Side-chain changes in a minibinder against a MarR family regulator

The target is a DNA-binding transcriptional regulator of the MarR family from Actinomycetota.

Target sequence: MGTSEERELVGQWRELMTCYNKVACDLDRELQDQHGLGLSEFEALDRLIESGQEKLRMHELAEGMYLSQSAFSRTVARLERAGLVGRSMCMDDRRAMFVKPTDDGRARHAEARDTHRKVLGHHLG

Starting minibinder sequence: PPEFLEGMTEEELAGGVLALVLGLAKAGAREAIREVQRVYRRWRETGRQSHAEVMAQALAIYRRALQ

Backbone model:
Amino acid sequence: MGTSEERELVGQWRELMTCYNKVACDLDRELQDQHGLGLSEFEALDRLIESGQEKLRMHELAEGMYLSQSAFSRTVARLERAGLVGRSMCMDDRRAMFVKPTDDGRARHAEARDTHRKVLGHHLG
Amino acid sequence: PPEFLEGMTEEELAGGVLALVLGLAKAGAREAIREVQRVYRRWRETGRQSHAEVMAQALAIYRRALQ
Repeated sequence: MGTSEERELVGQWRELMTCYNKVACDLDRELQDQHGLGLSEFEALDRLIESGQEKLRMHELAEGMYLSQSAFSRTVARLERAGLVGRSMCMDDRRAMFVKPTDDGRARHAEARDTHRKVLGHHLG
Repeated sequence: PPEFLEGMTEEELAGGVLALVLGLAKAGAREAIREVQRVYRRWRETGRQSHAEVMAQALAIYRRALQ
């Protein structure tokens, strides 16, 4: 059962998804082409580095990302495999897992950040 | 929650919330962004609402902010 209000809401939803997909696609393409880094990988690095902290707990990083648990796990795994982040156990809480950027991760982030901000600014503008 | 949100997967919820935040950012609606982020973070921490309920709350914030 649909109402006039519901039809308008669906239309607004679809327009939002179209706009988001355009921006996300452009960001992902430019980051991959110029820096070999997917959008989710860049956003995880950006959050880690912009936090001002040496490292974040895995759940703290996950909370700031708009990804399912499985997509988040794959993103971190890809970054680790690429040597851009490392994992470590907390000495005081062996169930706590930390993620921190490597030197390569910091360098890759610095190069990619200008691309990300430029593309994003072009769309938001 | 609206019928078109029924059966929403976790991936669809995450993508939808991000789309709302982007739309609010384009409109300069920073306070509404913080409200949407709080709704999403609370759901991540508790898991007590369905995906459709969380999305409906976020959409309500979005619509109110743009009126």

All structures and effects on binding described here are a prediction model's estimates, presumably reasonable but not measured.

The first mutant carries p.Gln37Arg and ranks far lower than the starting design, which serves as the reference. Gln37, in the binder's second helix, forms a hydrogen bond with target Tyr66. With arginine there, the binder cannot be placed reliably on the target. The longer, charged side chain may be hard to accommodate, but there are no dependable new contacts to confirm this.

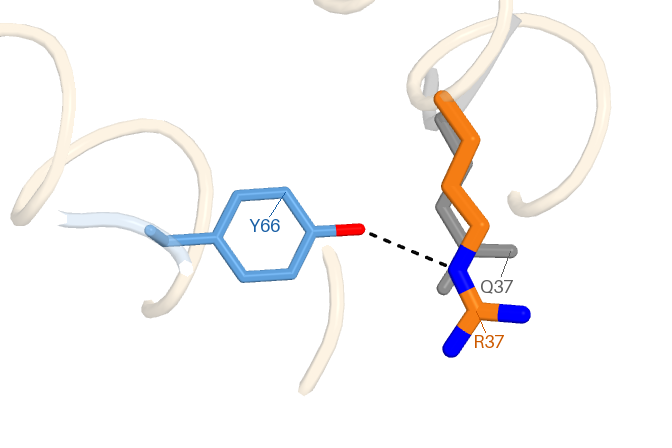
The p.Gln37Arg change beside target Tyr66, with the old side chain in gray, the new one in orange and the target residue in blue. Each close-up shows one of several predicted models, with close polar atoms joined by dashes; some don't hold up in repeat predictions, and the text doesn't count them.

In the same helix, p.Glu45Arg is predicted to strengthen binding. The binder's glutamate lies close to target Glu63, putting two negative charges together, whereas arginine forms a salt bridge with that residue. Turning a repulsion into an attraction is the likely source of the gain. This mutant becomes the reference.

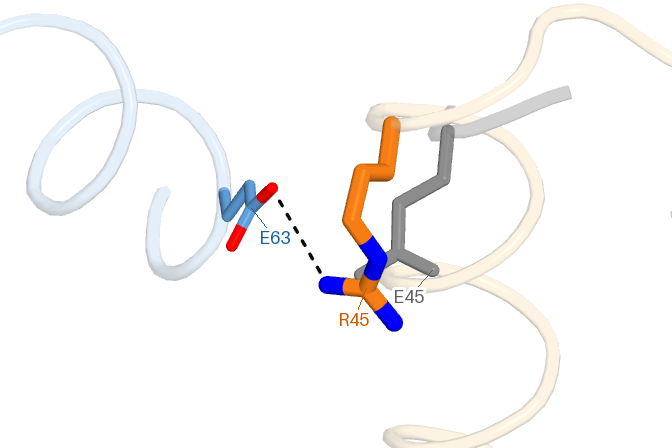
The p.Glu45Arg change beside target Glu63.

The calculation strongly disfavors p.Glu10Asp, in the first helix. Binder Glu10 rests against target Ser68 and hydrogen bonds to the backbone of target Gln69, while the mutant yields no trustworthy arrangement of the complex. Aspartate has the same charge but is one methylene group shorter, which suggests that reach matters here. Glutamate stays.

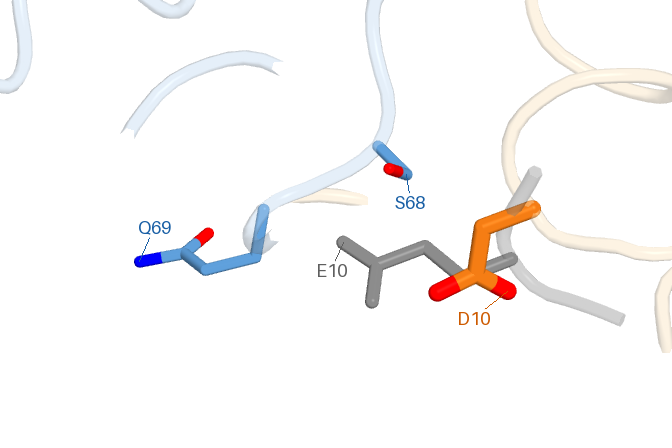
The p.Glu10Asp change with target Ser68 and Gln69.

Further along the first helix, p.Gly15Arg ranks higher than the reference. Glycine only grazes target Met17 and Tyr20, and arginine makes similarly faint contact with these and with target Asn21. Elsewhere, binder Leu22 gains packing against target Val23 and Leu124. The benefit may therefore be indirect, perhaps because replacing a flexible glycine steadies the helix. The change is carried forward with Arg45.

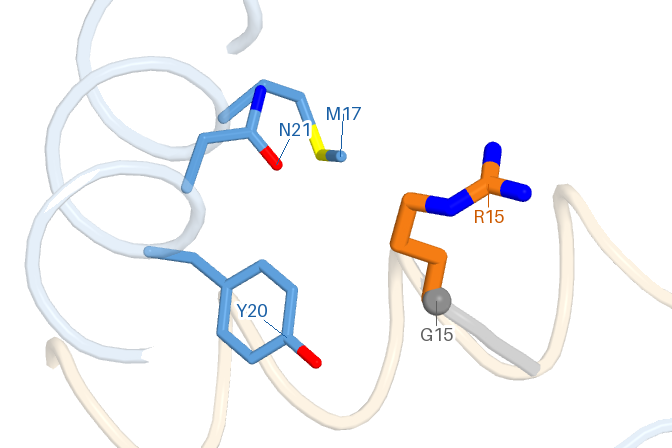
The p.Gly15Arg change with target Met17, Tyr20 and Asn21.

With p.Glu11Asp, predicted binding is essentially unchanged. Glu11, in the binder's first helix, both hydrogen bonds to target Ser68 and lies against it. Aspartate keeps the bond and gives up the packing, while binder Leu59 gains contact with target Trp13. The shortening that is costly at position 10 is thus tolerated one residue away, although it is not adopted.

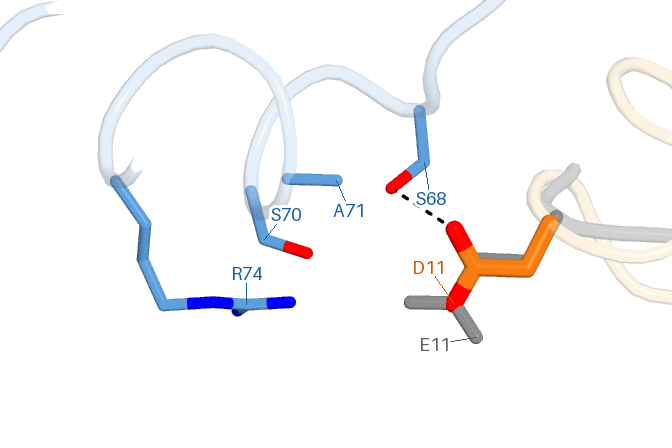
The p.Glu11Asp change with target Ser68, Ser70, Ala71 and Arg74.

In the binder's N-terminal loop, p.Phe4Tyr is predicted to weaken binding greatly. Phenylalanine sits on a hydrophobic patch formed by target Leu9, Val10 and Trp13. Tyrosine keeps only Val10 of these, and instead touches and hydrogen bonds to target Glu6. Binder Leu5, Gly16 and Leu20 pick up contacts with target Trp13, but binder Pro2, Ala19 and Leu22 lose theirs with target Leu9, Tyr20 and Val23, respectively. The new hydrogen bond apparently does not repay the disturbed packing, and Phe4 is retained.

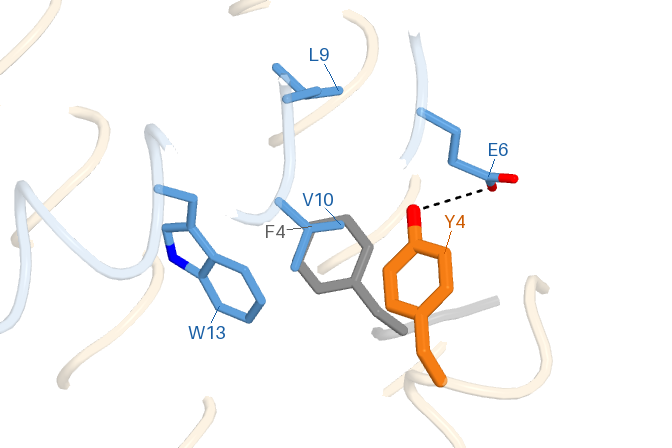
The p.Phe4Tyr change with target Glu6, Leu9, Val10 and Trp13.

The next mutant, p.Lys26Glu in the first helix, ranks far lower. Both side chains lie against target Leu124, so the direct contact does not explain the result. Nearby, however, binder Leu22 loses its packing with target Val23 and Leu124, although binder Leu59 gains contact with target Trp13. The charge reversal may unsettle this end of the helix. The reference keeps lysine.

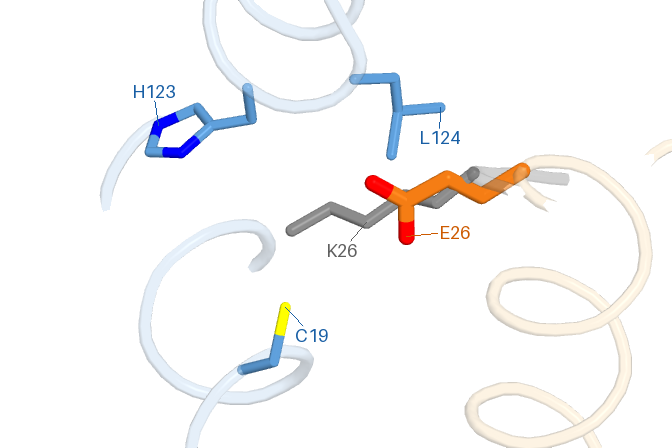
The p.Lys26Glu change with target Cys19, His123 and Leu124.

Another charge reversal, p.Arg41Glu in the second helix, is neither favored nor disfavored. Binder Arg41 is near the similarly charged target Arg47. Glutamate removes that pairing but comes within glancing distance of target Glu63, itself negative. With both charges in the neighborhood, neither side chain seems to have an advantage, and the reference stands.

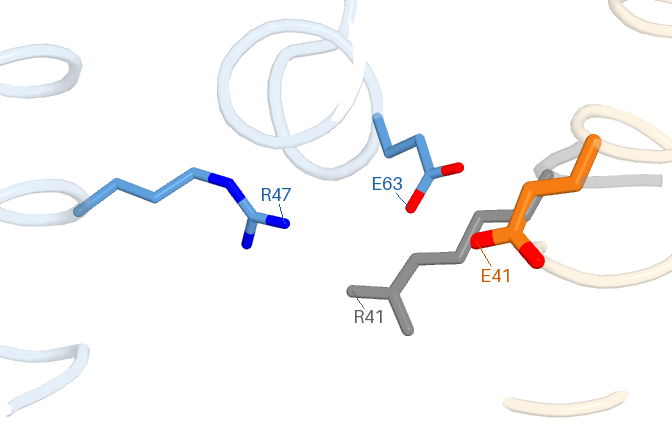
The p.Arg41Glu change with target Arg47 and Glu63.

A large loss of binding is predicted for p.Ala19Val. Alanine's methyl group, on the binder's first helix, fits against target Leu16 and Tyr20. The valine mutant has no dependable docked structure, so the cause can only be inferred: a branched side chain probably needs more room than this site offers. Alanine is kept.

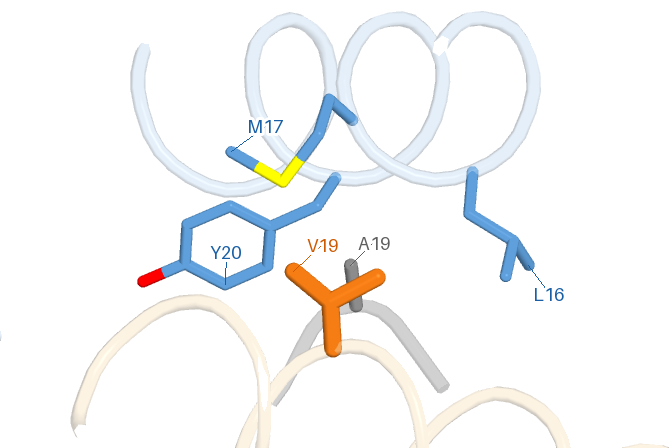
The p.Ala19Val change with target Leu16, Met17 and Tyr20.

Back in the N-terminal loop, p.Phe4Glu ranks lower than the reference. Glutamate holds on to target Val10 but loses Leu9 and Trp13, and the surrounding binder contacts rearrange as they do with tyrosine. A carboxylate is presumably a poor substitute for a nonpolar ring on this patch, though the contacts do not show why it costs less than tyrosine. The change is set aside.

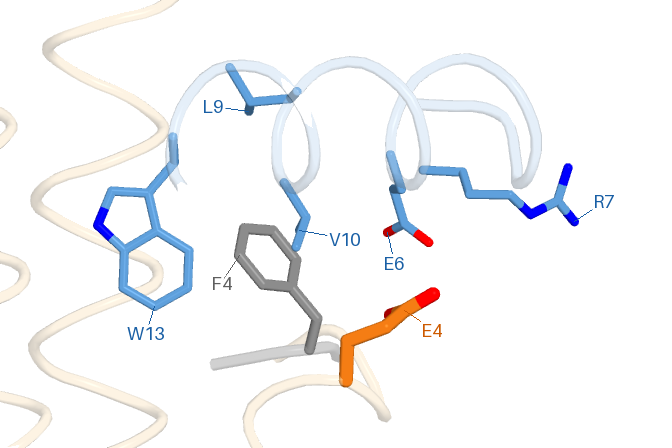
The p.Phe4Glu change with target Glu6, Arg7, Leu9, Val10 and Trp13.

In the third helix, p.Leu59Arg is heavily disfavored by the calculation. Leucine makes a hydrophobic contact with target Leu9, whereas arginine hydrogen bonds to target Gln12. Binder Pro2 and Arg63 also lose touch with target Leu9, and binder Leu22 with target Leu124. A polar bond again seems a poor exchange for nonpolar packing, and Leu59 remains.

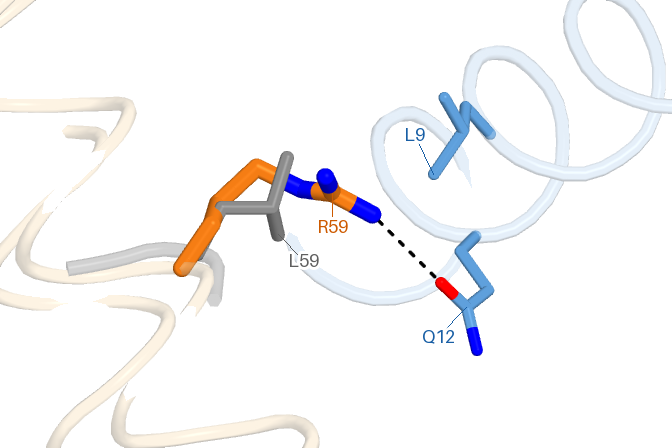
The p.Leu59Arg change with target Leu9 and Gln12.

In the first helix, p.Leu18Pro is predicted to strengthen binding. Proline lies against target Tyr20 and Tyr66, just as leucine does, and the differences appear elsewhere. Binder Tyr40 gains a hydrogen bond to the backbone of target Met65, and binder Arg44 and Arg45 settle against target Glu63. Meanwhile, target Tyr66 loses its contact with binder Ala14 and its hydrogen bond with binder Gln37, and binder Leu59 leaves target Leu9. Proline usually disrupts helices, but here its compact ring may let the second helix seat better. This mutant becomes the reference.

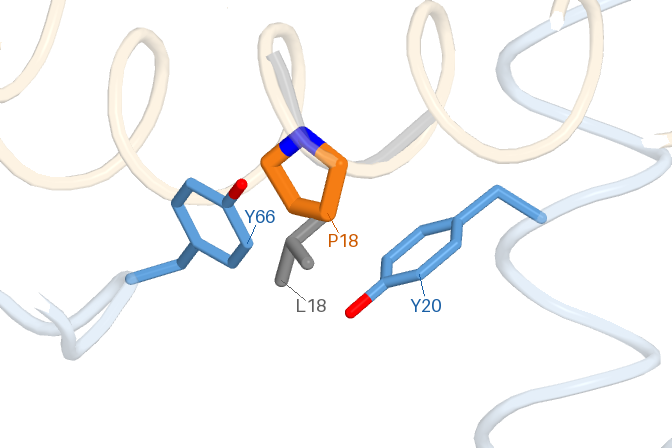
The p.Leu18Pro change with target Tyr20 and Tyr66.

The loop mutant p.Glu3Ala ranks about level with the reference. Binder Glu3 is close to target Glu6, and alanine removes this pairing of negative charges while hardly reaching the target. Binder Glu11 also gains packing with target Ser68. The repulsion may cost little in a loop that is free to move. The change is not carried forward.

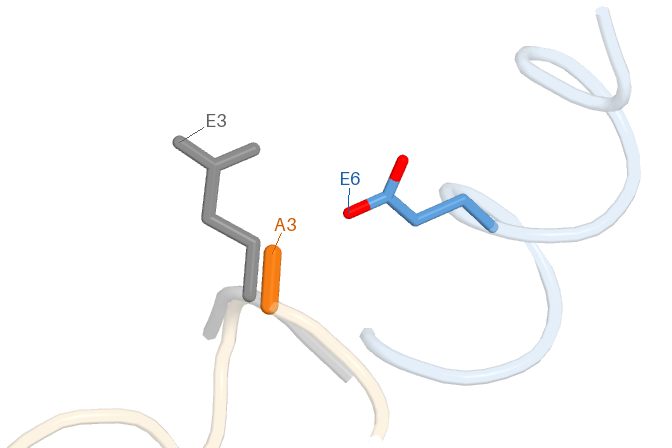
The p.Glu3Ala change beside target Glu6.

Binding is predicted to be much weaker with p.Tyr40Ala, in the second helix. The binder's tyrosine leans on target Tyr66 and hydrogen bonds to the backbone of target Met65. Alanine loses the bond and scarcely reaches Tyr66. The binder also shifts, so that its Glu10 loses the bond to target Gln69 and its Ala14 leaves target Leu67. Tyr40 appears to position the binder against this target loop, and it stays.

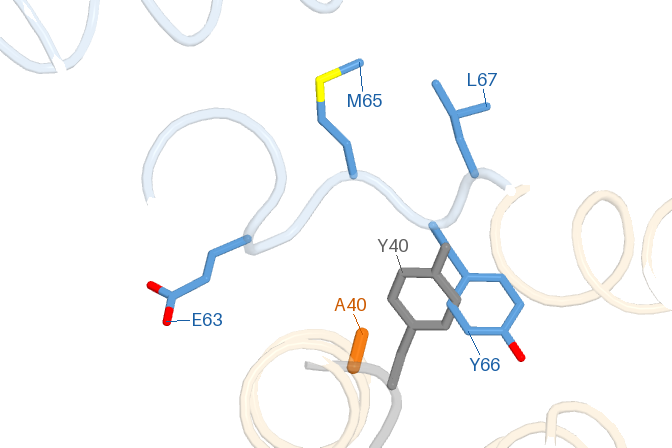
The p.Tyr40Ala change with target Glu63, Met65, Tyr66 and Leu67.

The calculation disfavors p.Phe4Val. From the binder's loop, valine contacts target Val10 but not Leu9 or Trp13, although binder Leu59 regains contact with target Leu9. Hydrophobic character alone thus seems insufficient. Tyrosine, glutamate and valine all fail to span the patch that phenylalanine covers, and the reference is unchanged.

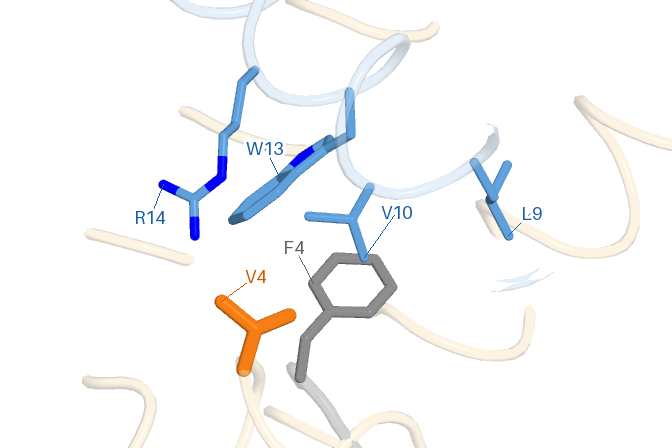
The p.Phe4Val change with target Leu9, Val10, Trp13 and Arg14.

The mutant carrying p.Leu22Glu ranks far below the reference. Leu22, in the binder's first helix, nestles among target Cys19, Tyr20, Val23 and Leu124. With glutamate, the calculation finds no convincing way to dock the binder. Burying a charge among these largely nonpolar side chains would be costly, which is the likely explanation. Leucine is retained.

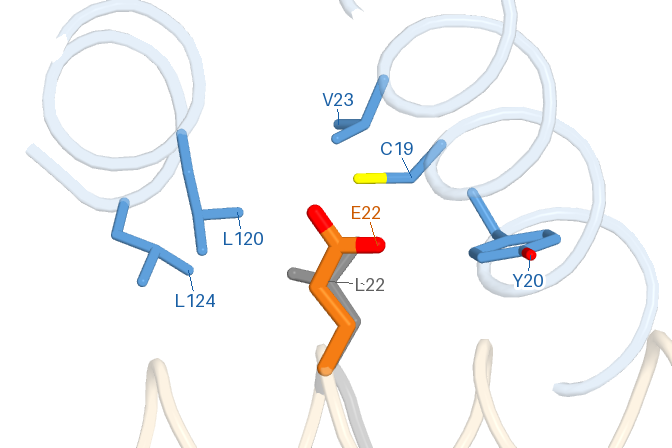
The p.Leu22Glu mutant laid onto the reference's pose, with target Cys19, Tyr20, Val23, Leu120 and Leu124.

Near the binder's N terminus, p.Pro2Phe leaves predicted binding about the same. Proline touches target Leu9, and phenylalanine keeps that contact while adding target Met1 and Glu6. Extra contact between two chain ends, which are often mobile, may be worth little. The reference keeps proline.

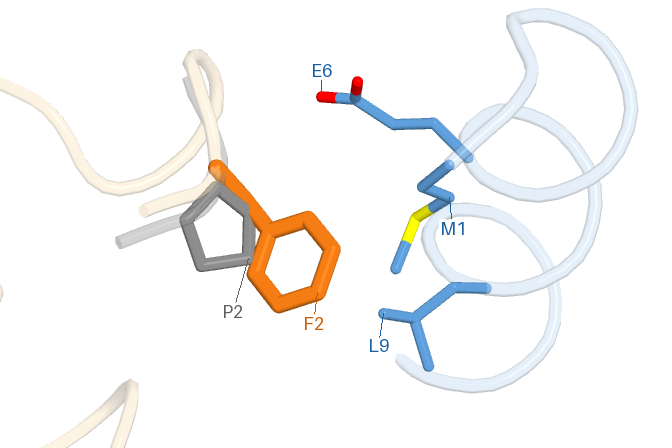
The p.Pro2Phe change with target Met1, Glu6 and Leu9.

In the second helix, p.Tyr40Ser is strongly disfavored. Serine still contacts target Tyr66 but makes no hydrogen bond to the backbone of target Met65, and binder Arg45 loses its packing with target Glu63. Together with the alanine mutant, this suggests that the site needs the large ring, both to fill space and to carry a hydroxyl out to the backbone. Tyrosine again stays.

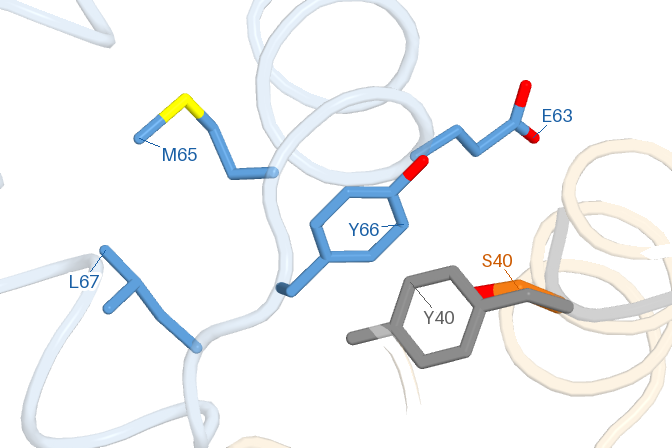
The p.Tyr40Ser change with target Glu63, Met65, Tyr66 and Leu67.

In the first helix, p.Leu20Val ranks higher and is adopted. Both side chains only brush target Leu16, so their own contacts do not account for the gain. Elsewhere, binder Glu11, Lys26 and Leu59 gain packing with target Ser68, Cys19 and Leu9, respectively, while binder Arg63 loses a salt bridge with target Glu5. The smaller side chain may allow a subtle adjustment across the interface.

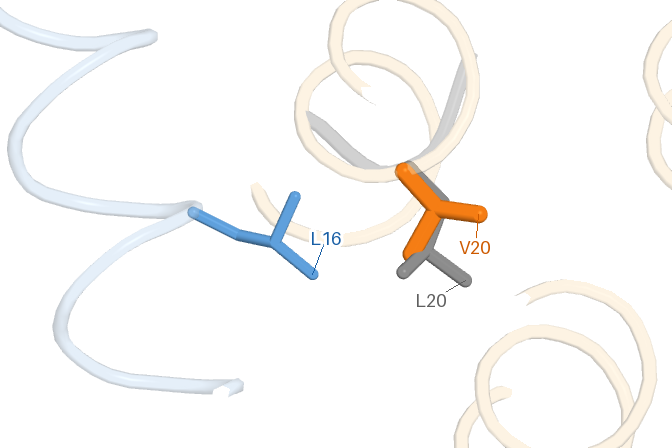
The p.Leu20Val change beside target Leu16.

This last mutant is the best design overall. It combines p.Gly15Arg, p.Leu18Pro, p.Leu20Val and p.Glu45Arg, ranks far higher than the starting design, and has a confidently predicted interface.

Final sequence: PPEFLEGMTEEELARGVPAVVLGLAKAGAREAIREVQRVYRRWRRTGRQSHAEVMAQALAIYRRALQ

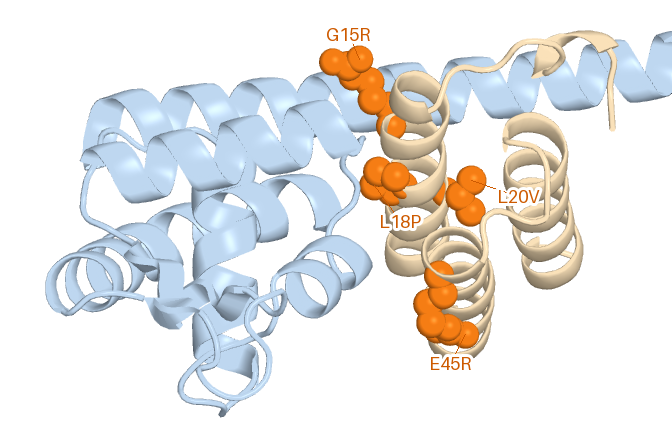
The whole final complex, with the target in pale blue, the binder in pale orange and the side chains that differ from the start as orange spheres.

Against this target, the predictions favor closely fitted nonpolar side chains on the hydrophobic helical surfaces. Binder Phe4 spans target Leu9, Val10 and Trp13, with binder Leu59 covering part of the same patch. A small alanine at binder position 19 fits against target Leu16, Met17 and Tyr20, and leucine at position 22 meets target Cys19, Tyr20, Val23 and Leu124, with lysine preferred over glutamate at nearby position 26.

Around the target loop from Met65 to Ser68, the predictions favor side chains long enough to hydrogen bond to the backbone, notably binder Tyr40 and Glu10. Binder Arg44 makes such bonds too, though no mutant tests it. Arginine is preferred over glutamate at binder position 45, facing target Glu63. In the binder's first helix, Arg15, Pro18 and Val20 are each favored in the background where they are tried, apparently through effects on other contacts.

The changes to avoid, by the same predictions, are charges at binder positions 4, 22 and 59, tyrosine or valine in place of Phe4, shorter side chains at 10 and 40, added bulk at 19 and arginine at 37. The changes tried at binder positions 2, 3, 11 and 41 make little difference, so an added contact or a removed repulsion does not by itself ensure stronger predicted binding.